Client: The target is an Aip3p/Bud6 N-terminal domain-containing protein from Agaricomycetes.

Target sequence: MQQPPPYDSVGQNSVMRSSARWAKPSPIITSSLQYTPPPSPADVPTAVSTLLGLTKQLQEVLRLWSVHQATESQVSDAYILVGLQFNATVNAFARHNVDMSDLFSIPTELRTVLETCLGEEQSPRTLDKYMPEIRMVLYNLLQGLQSKQAPYRKSMEAHHRGAEAARWTMSPVMEEFRRRSGGRSG

Starting minibinder: DDLAYIIRLLRNGDDENSGEIIRAVRRVVERLERELRNTSDEEEREEIRWAIASAEYLIELLS

Modelled complex:
């Protein structure tokens, strides 16, 4: 049940399908088709937290693979989730005018090291061989995400000034936000 | 700043110091948690939470 027929796995080689949908260079900020309310101020921190959580899940599945408690397909599935969330994170930052193009190589770098690892003997020794390179990719991801805090903060400050100017004519969402931020409640 | 510097040190690949680095990052977390308790501005609190999450993630990578 785990595997479809081994039709394409005649060789035991890791046919990691290139089904991962990776951040193309074009950031997806073309939301003119999506007529939606302004984005929530919290969507970037949530996206970042979710992305980091999925990379932790990927590492655990890879560890389980090394001890024969998870399959290569399960590792691939976990990687696909990381990729989907990476794209969601790019979109979240783009809605706040924060460019993530300096990080677009991360999903490919991660996929490459994972494919190389999965193509070797399924063992803890193989994982130990590739774990330093996996960690390096994840250090670069973390550093890149951290570097986005300042631009994100500036975007939030600019957004707040705009909302203040239009507060008396705005939606209930902005009124609730104003009330939550203490709105001069002494 | 401190996290960016620590991450650069780790990219140079000195695993012999990981125990010391973990303890240093843990102290940064404790300081940030105190700062969070003393901060009322929600935007500043969110930044501190992001830094804490990043530091805790780094500890897990080192472990």
């Amino acid at each position: 049940m785990q595997q479809p027929p081994p039709y394409d796995s005649v060789g035991q080689n890791s046919v990691m399908r290139s089904s991962a949908r990776w951040a193309k260079p074009s950031p997806i900020i073309t939301s003119s088709l999506q007529y939606t309310p302004p984005p929530s101020p919290a969507d970037v921190p949530t996206a970042v937290s979710t992305l980091l959580g999925l990379t932790k899940q990927l590492q655990e599945v890879l560890r389980l693979w090394s001890v024969h408690q998870a399959t290569e397909s399960q590792v691939s599935d976990a990687y696909i989730l990381v990729g989907l969330q990476f794209n969601a994170t790019v979109n979240a930052f783009a809605r706040h005018n924060v460019d993530m193009s300096d990080l677009f190589s991360i999903p490919t770098e991660l996929r490459t090291v994972l494919e190389t690892c999965l193509g070797e003997e399924q063992s803890p020794r193989t994982l130990d061989k590739y774990m330093p390179e996996i960690r390096m990719v994840l250090y670069n991801l973390l550093q890149g995400l951290q570097s986005k805090q300042a631009p994100y903060r500036k975007s939030m400050e600019a957004h707040h000034r705009g909302a203040e100017a239009a507060r008396w004519t705005m939606s209930p969402v902005m009124e609730e936000f104003r009330r939550r931020s203490g709105g001069r409640s002494g | 700043d401190d996290l960016a510097y620590i991450i650069r040190l780790l990219r140079n690949g000195d695993d012999e110091n990981s125990g010391e680095i973990i303890r240093a990052v843990r102290r940064v977390v404790e300081r940030l948690e105190r700062e969070l308790r003393n901060t009322s501005d929600e935007e500043e609190r969110e930044e501190i939470r992001w830094a804490i999450a990043s530091a805790e993630y780094l500890i897990e990578l080192l472990s």

Consultant: Every structure and binding effect discussed here is computed, not measured.

Client: What happens with L3T, R8T and W50N in the binder?

Consultant: Binder Trp50 lies against target Val44, Val48, Phe93, Gln149 and Tyr152, while Leu3 meets target Gln146 and Arg8 grazes Gln143. The mutant is expected to be a much weaker binder. It has no reliable placement on the target. Asparagine probably cannot replace a large ring on that mostly hydrophobic patch, though the other substitutions may contribute.

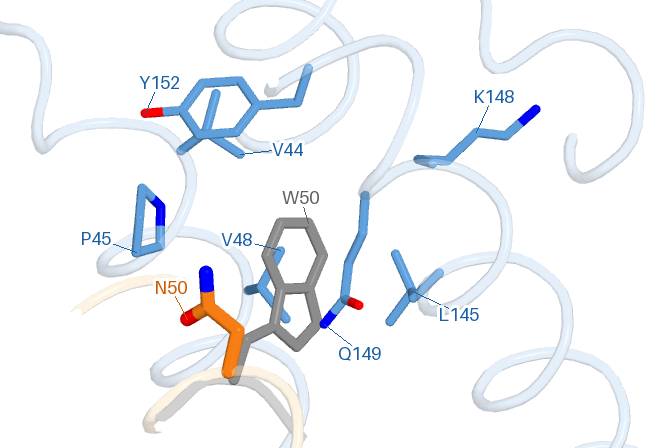
W50N laid onto the parent's pose near target Val44, Val48, Gln149 and Tyr152, with the old side chain gray, the new orange and target residues blue. The close-ups each come from a single predicted structure, whose polar contacts are dashed; the description keeps to bonds found in a majority of the models.

Client: What about I7L with A53E?

Consultant: Binder Ile7 touches target Tyr139, Leu142 and Gln143; Ala53 has no steady partner. The pair is predicted to be harmless, without gain, so the parent stays. Leu7 keeps only Gln143, Glu53 hydrogen-bonds to target Ser49, and the shifted binder loses its bond to target Asn140. Gains and losses may cancel.

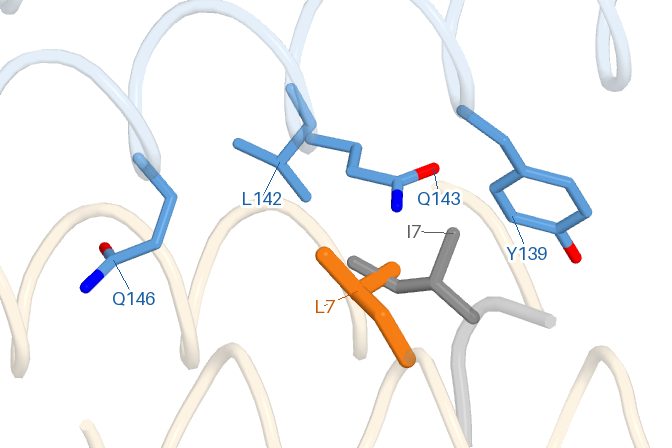
I7L beside target Tyr139, Leu142 and Gln143.

Client: And I7T with E43R?

Consultant: Binder Ile7 has those same contacts, and Glu43 sits near the like-charged target Glu157. This pair is predicted to diminish binding. Arg43 reaches target Met156 and His160, but the binder shifts and Thr7 makes no lasting contact. Lost hydrophobic packing may outweigh relief from charge repulsion.

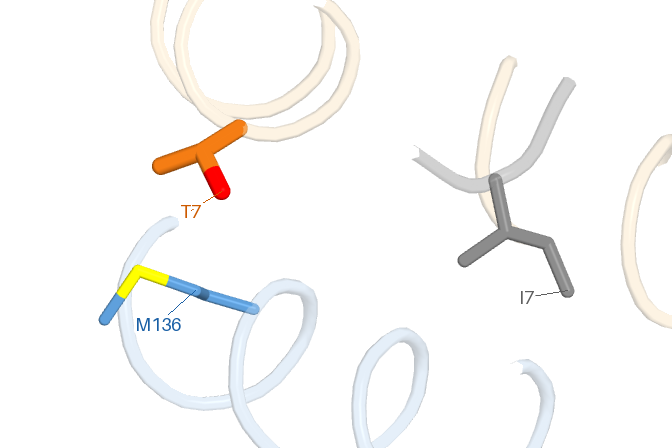
I7T near target Met136, with the parent laid onto the new pose.

Client: How do S54T and L62V fare?

Consultant: On binder helix 3, Ser54 grazes target Leu142 and Leu62 grazes target Tyr139. The substitutions are predicted to be helpful, and the mutant becomes the parent. Both new side chains still touch only lightly, but binder Tyr57 gains a hydrogen bond to target Gln59 and Leu61 reaches target Arg135, suggesting an indirect benefit.

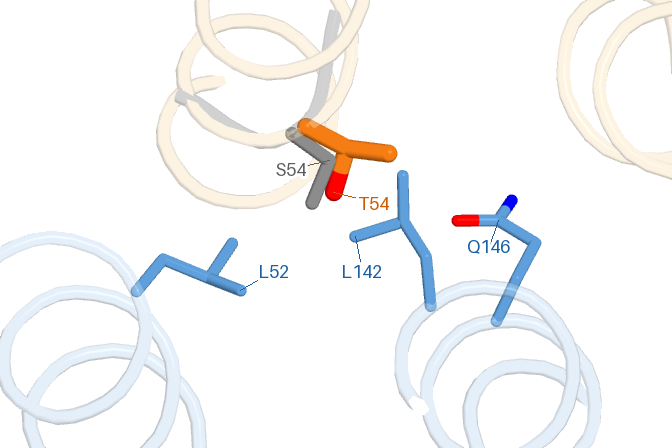
S54T near target Leu52, Leu142 and Gln146, with the parent laid onto the new pose.

Client: What do R11K and E47L do?

Consultant: Arg11, on binder helix 1, touches target Tyr139 and hydrogen-bonds to Asn140 and Gln143. Binder Glu47 touches target Tyr152 and forms a salt bridge with Arg153. The pair is predicted to boost binding and is carried forward. In a shifted pose, Lys11 keeps both bonds and adds target Met136, while Leu47 rests on Tyr152 and Arg153. Nonpolar packing may serve here at least as well as the salt bridge, though neither substitution is isolated.

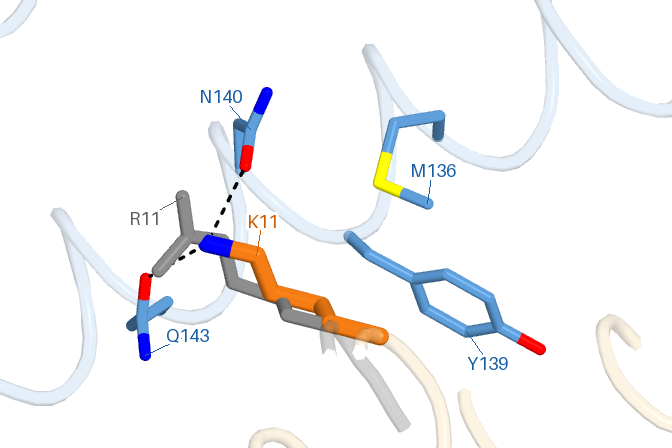
R11K among target Met136, Tyr139, Asn140 and Gln143.

Client: What about E46T and V62W?

Consultant: Binder Glu46 rests on target Ala42 and Pro45, and Val62 skims target Tyr139. Together they are predicted to be very harmful. Thr46 touches target Pro45 and Tyr152, and Trp62 leans on Tyr139, but binder Tyr57 loses its bond to target Gln59. The bulky tryptophan may disturb how the helix sits.

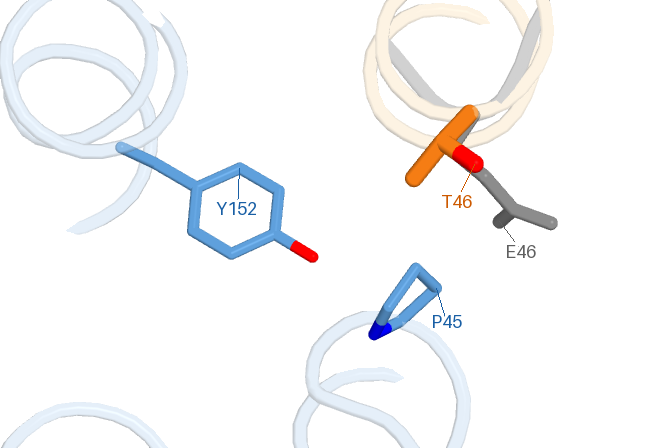
E46T near target Pro45 and Tyr152, with the parent laid onto the new pose.

Client: And L10R, E43Y and E60K?

Consultant: Binder Leu10 touches target Tyr139, Glu43 touches target Met156, and Glu60 forms a salt bridge with target Lys56. A far weaker binder is expected. Arg10 and Tyr43 keep the old partners, with Tyr43 adding target Pro41, but Lys60 hardly reaches Lys56. Replacing attraction with like charges is a plausible cause, among three simultaneous changes.

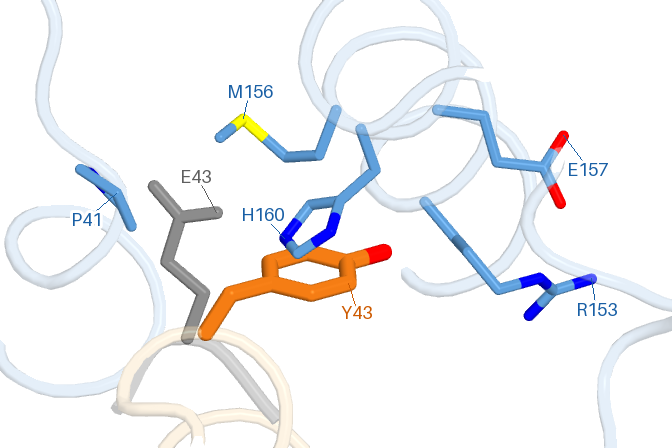
E43Y near target Pro41, Met156 and His160, with the parent laid onto the new pose.

Client: What comes of E43R, L58Y and L61A?

Consultant: Binder Glu43 meets target Met156, Leu58 covers target Tyr139 and Leu142, and Leu61 contacts target Arg135, Leu138 and Tyr139. The set is predicted to diminish binding sharply. No dependable pose emerges, so I can only infer that enlarging one leucine and shrinking the other spoils a close hydrophobic fit.

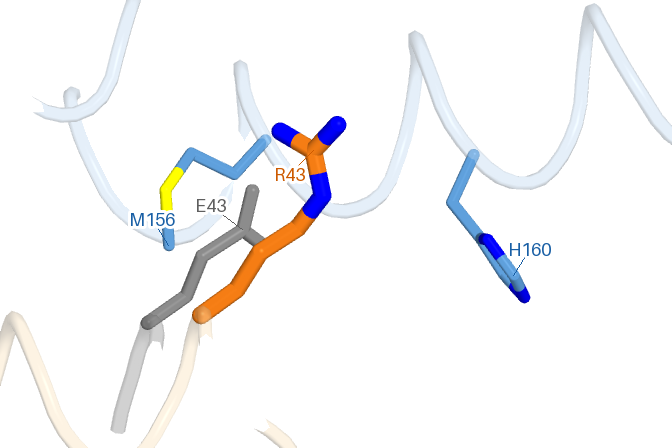
E43R with target Met156 and His160.

Client: How about K11L with L61R?

Consultant: Binder Lys11 hydrogen-bonds to target Asn140 and Gln143, and Leu61 has the contacts just described. This mutant is expected to bind much more weakly. Leu11 still packs but cannot make those side-chain bonds, and Arg61 keeps only target Tyr139. The binder shifts, and its Leu58 leaves Tyr139. Both polar and hydrophobic losses probably matter.

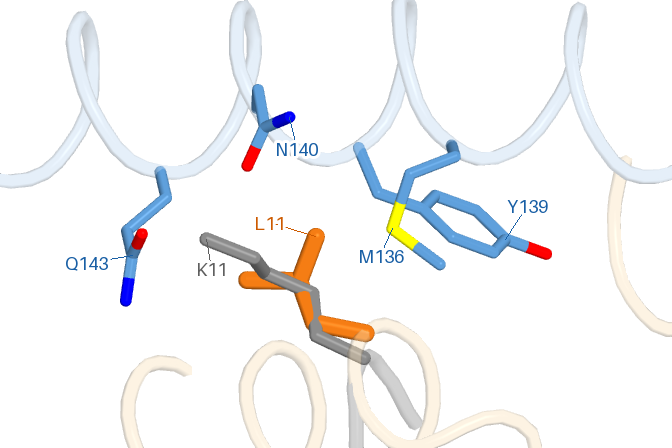
K11L among target Met136, Tyr139, Asn140 and Gln143.

Client: What of L3V, R8I and E46Y?

Consultant: Binder Leu3 and Arg8 graze target Gln146 and Gln143 respectively, and Glu46 lies on target Ala42 and Pro45. These are predicted to be harmless, but the parent stays. Val3 settles against Gln146 and Tyr46 adds target Pro41, while binder Thr54 loses target Leu142. Extra contact at these positions seems to buy little.

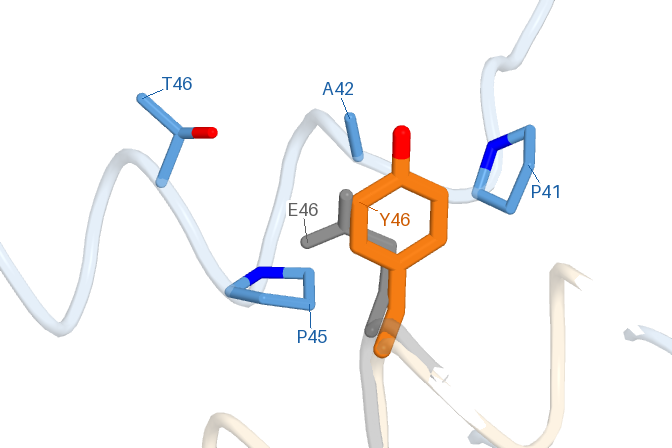
E46Y beside target Pro41, Ala42 and Pro45.

Client: And A4I with I7V?

Consultant: Binder Ala4 skims target Gln146, and Ile7 rests on target Leu142 and Gln143. The combination is predicted to be strongly harmful. Ile4 contacts target Gln143, Gln146 and Ser147, while Val7 trades Leu142 for target Tyr139. These contacts do not explain so large a drop.

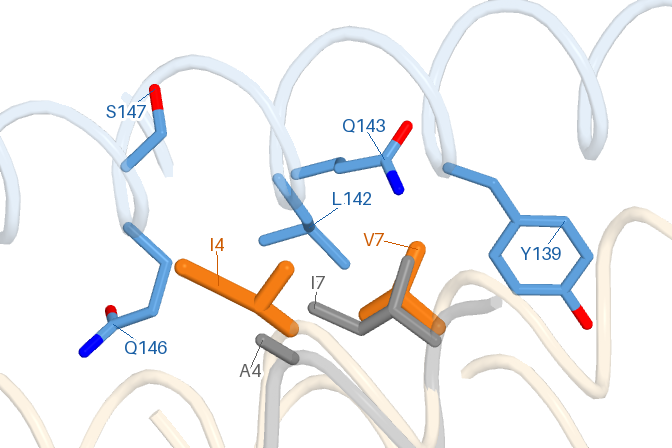
A4I and I7V near target Tyr139, Leu142, Gln143 and Gln146.

Client: What happens with L10Y and Y57L?

Consultant: Binder Leu10 touches target Tyr139. Binder Tyr57 lies against target Leu52, Lys56 and Leu142 and hydrogen-bonds to Thr55 and Gln59. Binding is predicted to diminish greatly. Tyr10 keeps its partner, but Leu57 retains only Leu142, and the shifted binder loses its Lys56 salt bridge and its bond to target Asn140. This site likely suits tyrosine because it takes both a ring and a hydroxyl.

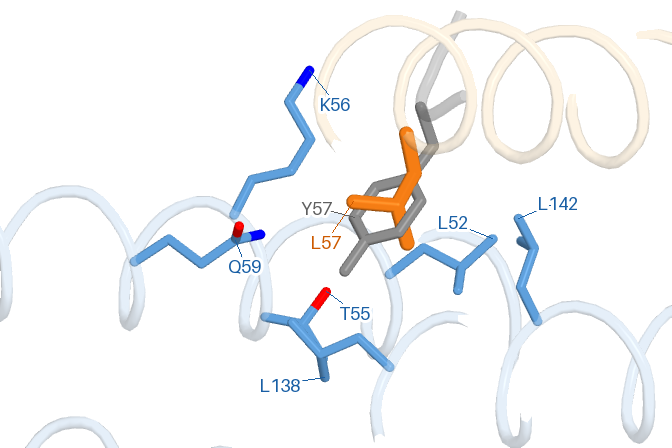
Y57L among target Leu52, Thr55, Lys56, Gln59 and Leu142.

Client: How do R8S and A53E fare?

Consultant: Binder Arg8 only brushes target Gln143, as Ala53 does target Leu52. The mutant is expected to be a stronger binder and becomes the parent. Ser8 remains a light contact, while Glu53 hydrogen-bonds to target Ser49 and lies along Leu52. Glutamate's reach may help, and I7L may have masked that earlier, but the parents also differ.

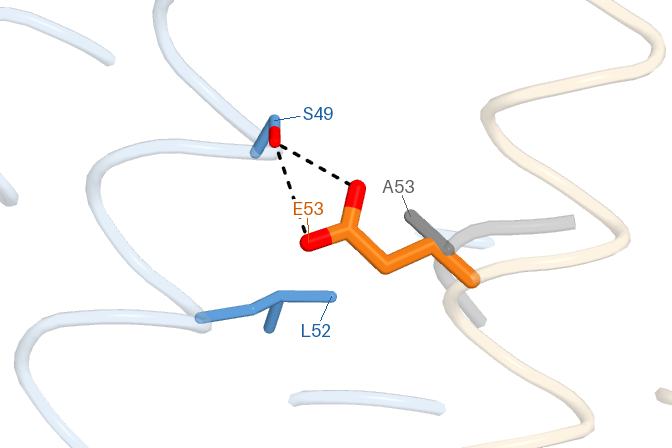
A53E beside target Ser49 and Leu52.

Client: What about E43N and L61H?

Consultant: Binder Glu43 touches target Met156 and hydrogen-bonds to His160; Leu61 sits on target Leu138 and Tyr139. The pair is predicted to be very harmful. Asn43 loses the His160 bond, and His61 turns to target Gln59. Every replacement of Leu61 has accompanied a large loss, suggesting this patch prefers leucine, though none comes alone.

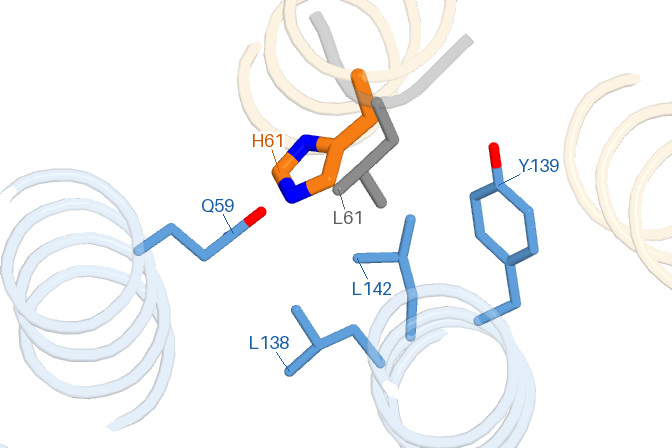
L61H near target Gln59, Leu138 and Tyr139.

Client: And A4I, E43D and A51S?

Consultant: Binder Ala4 and Ala51 graze target Gln143 and Gln149 respectively, and Glu43 meets target Met156 and His160. The trio is predicted to boost binding and is kept. Ile4 covers target Gln143, Gln146 and Ser147, Asp43 preserves its contacts, and Ser51 hydrogen-bonds to Gln146 and Gln149. A small hydroxyl plausibly suits those glutamines. A4I also appears in a much poorer mutant, so its packing alone guarantees nothing.

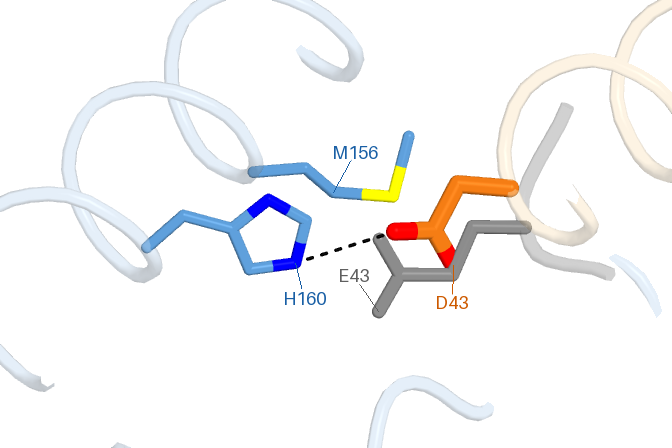
E43D beside target Met156 and His160.

Client: What do D1T and E46R do?

Consultant: Binder Asp1 hydrogen-bonds to target Gln146, and Glu46 touches target Pro45. Predicted binding is essentially unchanged, so the parent stays. Thr1 loses its hold, while Arg46 keeps Pro45 and forms a salt bridge with the target's own Asp43. One polar contact may offset the other.

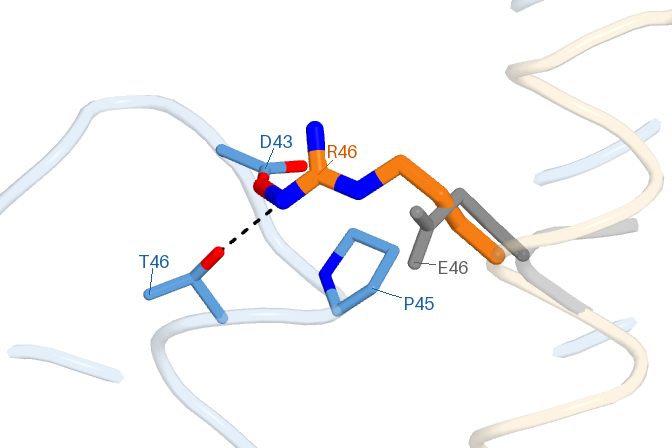
E46R near target Asp43, Pro45 and Thr46.

Client: How about I7V with D15Y?

Consultant: Binder Ile7 contacts target Tyr139, Leu142 and Gln143; Asp15, in a binder loop, has no steady partner. The substitutions are predicted to be harmless, though they are not adopted. Val7 gives up Leu142, and Tyr15 finds no partner. Valine is tolerated here alongside binder Ile4, so that pairing's earlier drop apparently depends on context.

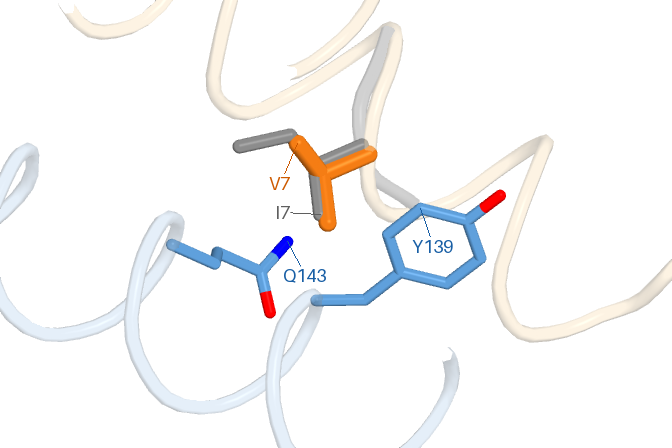
I7V near target Tyr139 and Gln143, with the parent laid onto the new pose.

Client: Which design comes out best overall?

Consultant: The one carrying A4I, R8S, R11K, E43D, E47L, A51S, A53E, S54T and L62V. It is expected to be a much stronger binder than the start, with a confidently modelled interface.

Final sequence: DDLIYIISLLKNGDDENSGEIIRAVRRVVERLERELRNTSDEDERELIRWSIETAEYLIELVS

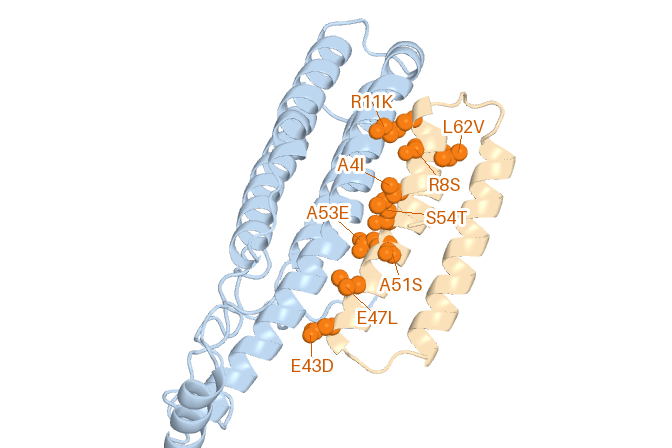
The final complex, with the target pale blue, the binder pale orange and side chains that differ from the start as orange spheres.

Client: So what does this target want from a binder?

Consultant: The predictions favor a hydrophobic face on binder helix 3. Trp50 covers target Val44, Val48 and Phe93, Tyr57 packs while bonding to target Thr55 and Gln59, and Leu58 and Leu61 share the target patch of Leu138, Tyr139 and Leu142. Binder Leu47 extends that face to target Tyr152, and helix 1 adds aliphatic side chains at positions 4, 7 and 10.

Around this they favor matched polar groups: Lys11 for target Asn140 and Gln143, an acid at 43 for target His160, Ser51 for target Gln146 and Gln149, Glu53 for target Ser49, and Glu60 for target Lys56. Binder position 46 accepts tyrosine or arginine.

Because substitutions come in groups, individual blame is uncertain. Still, the predictions argue against shrinking binder Trp50 or Tyr57, replacing Leu58 or Leu61, making position 7 polar, reversing the charge at 60, or putting a bulky ring at 62.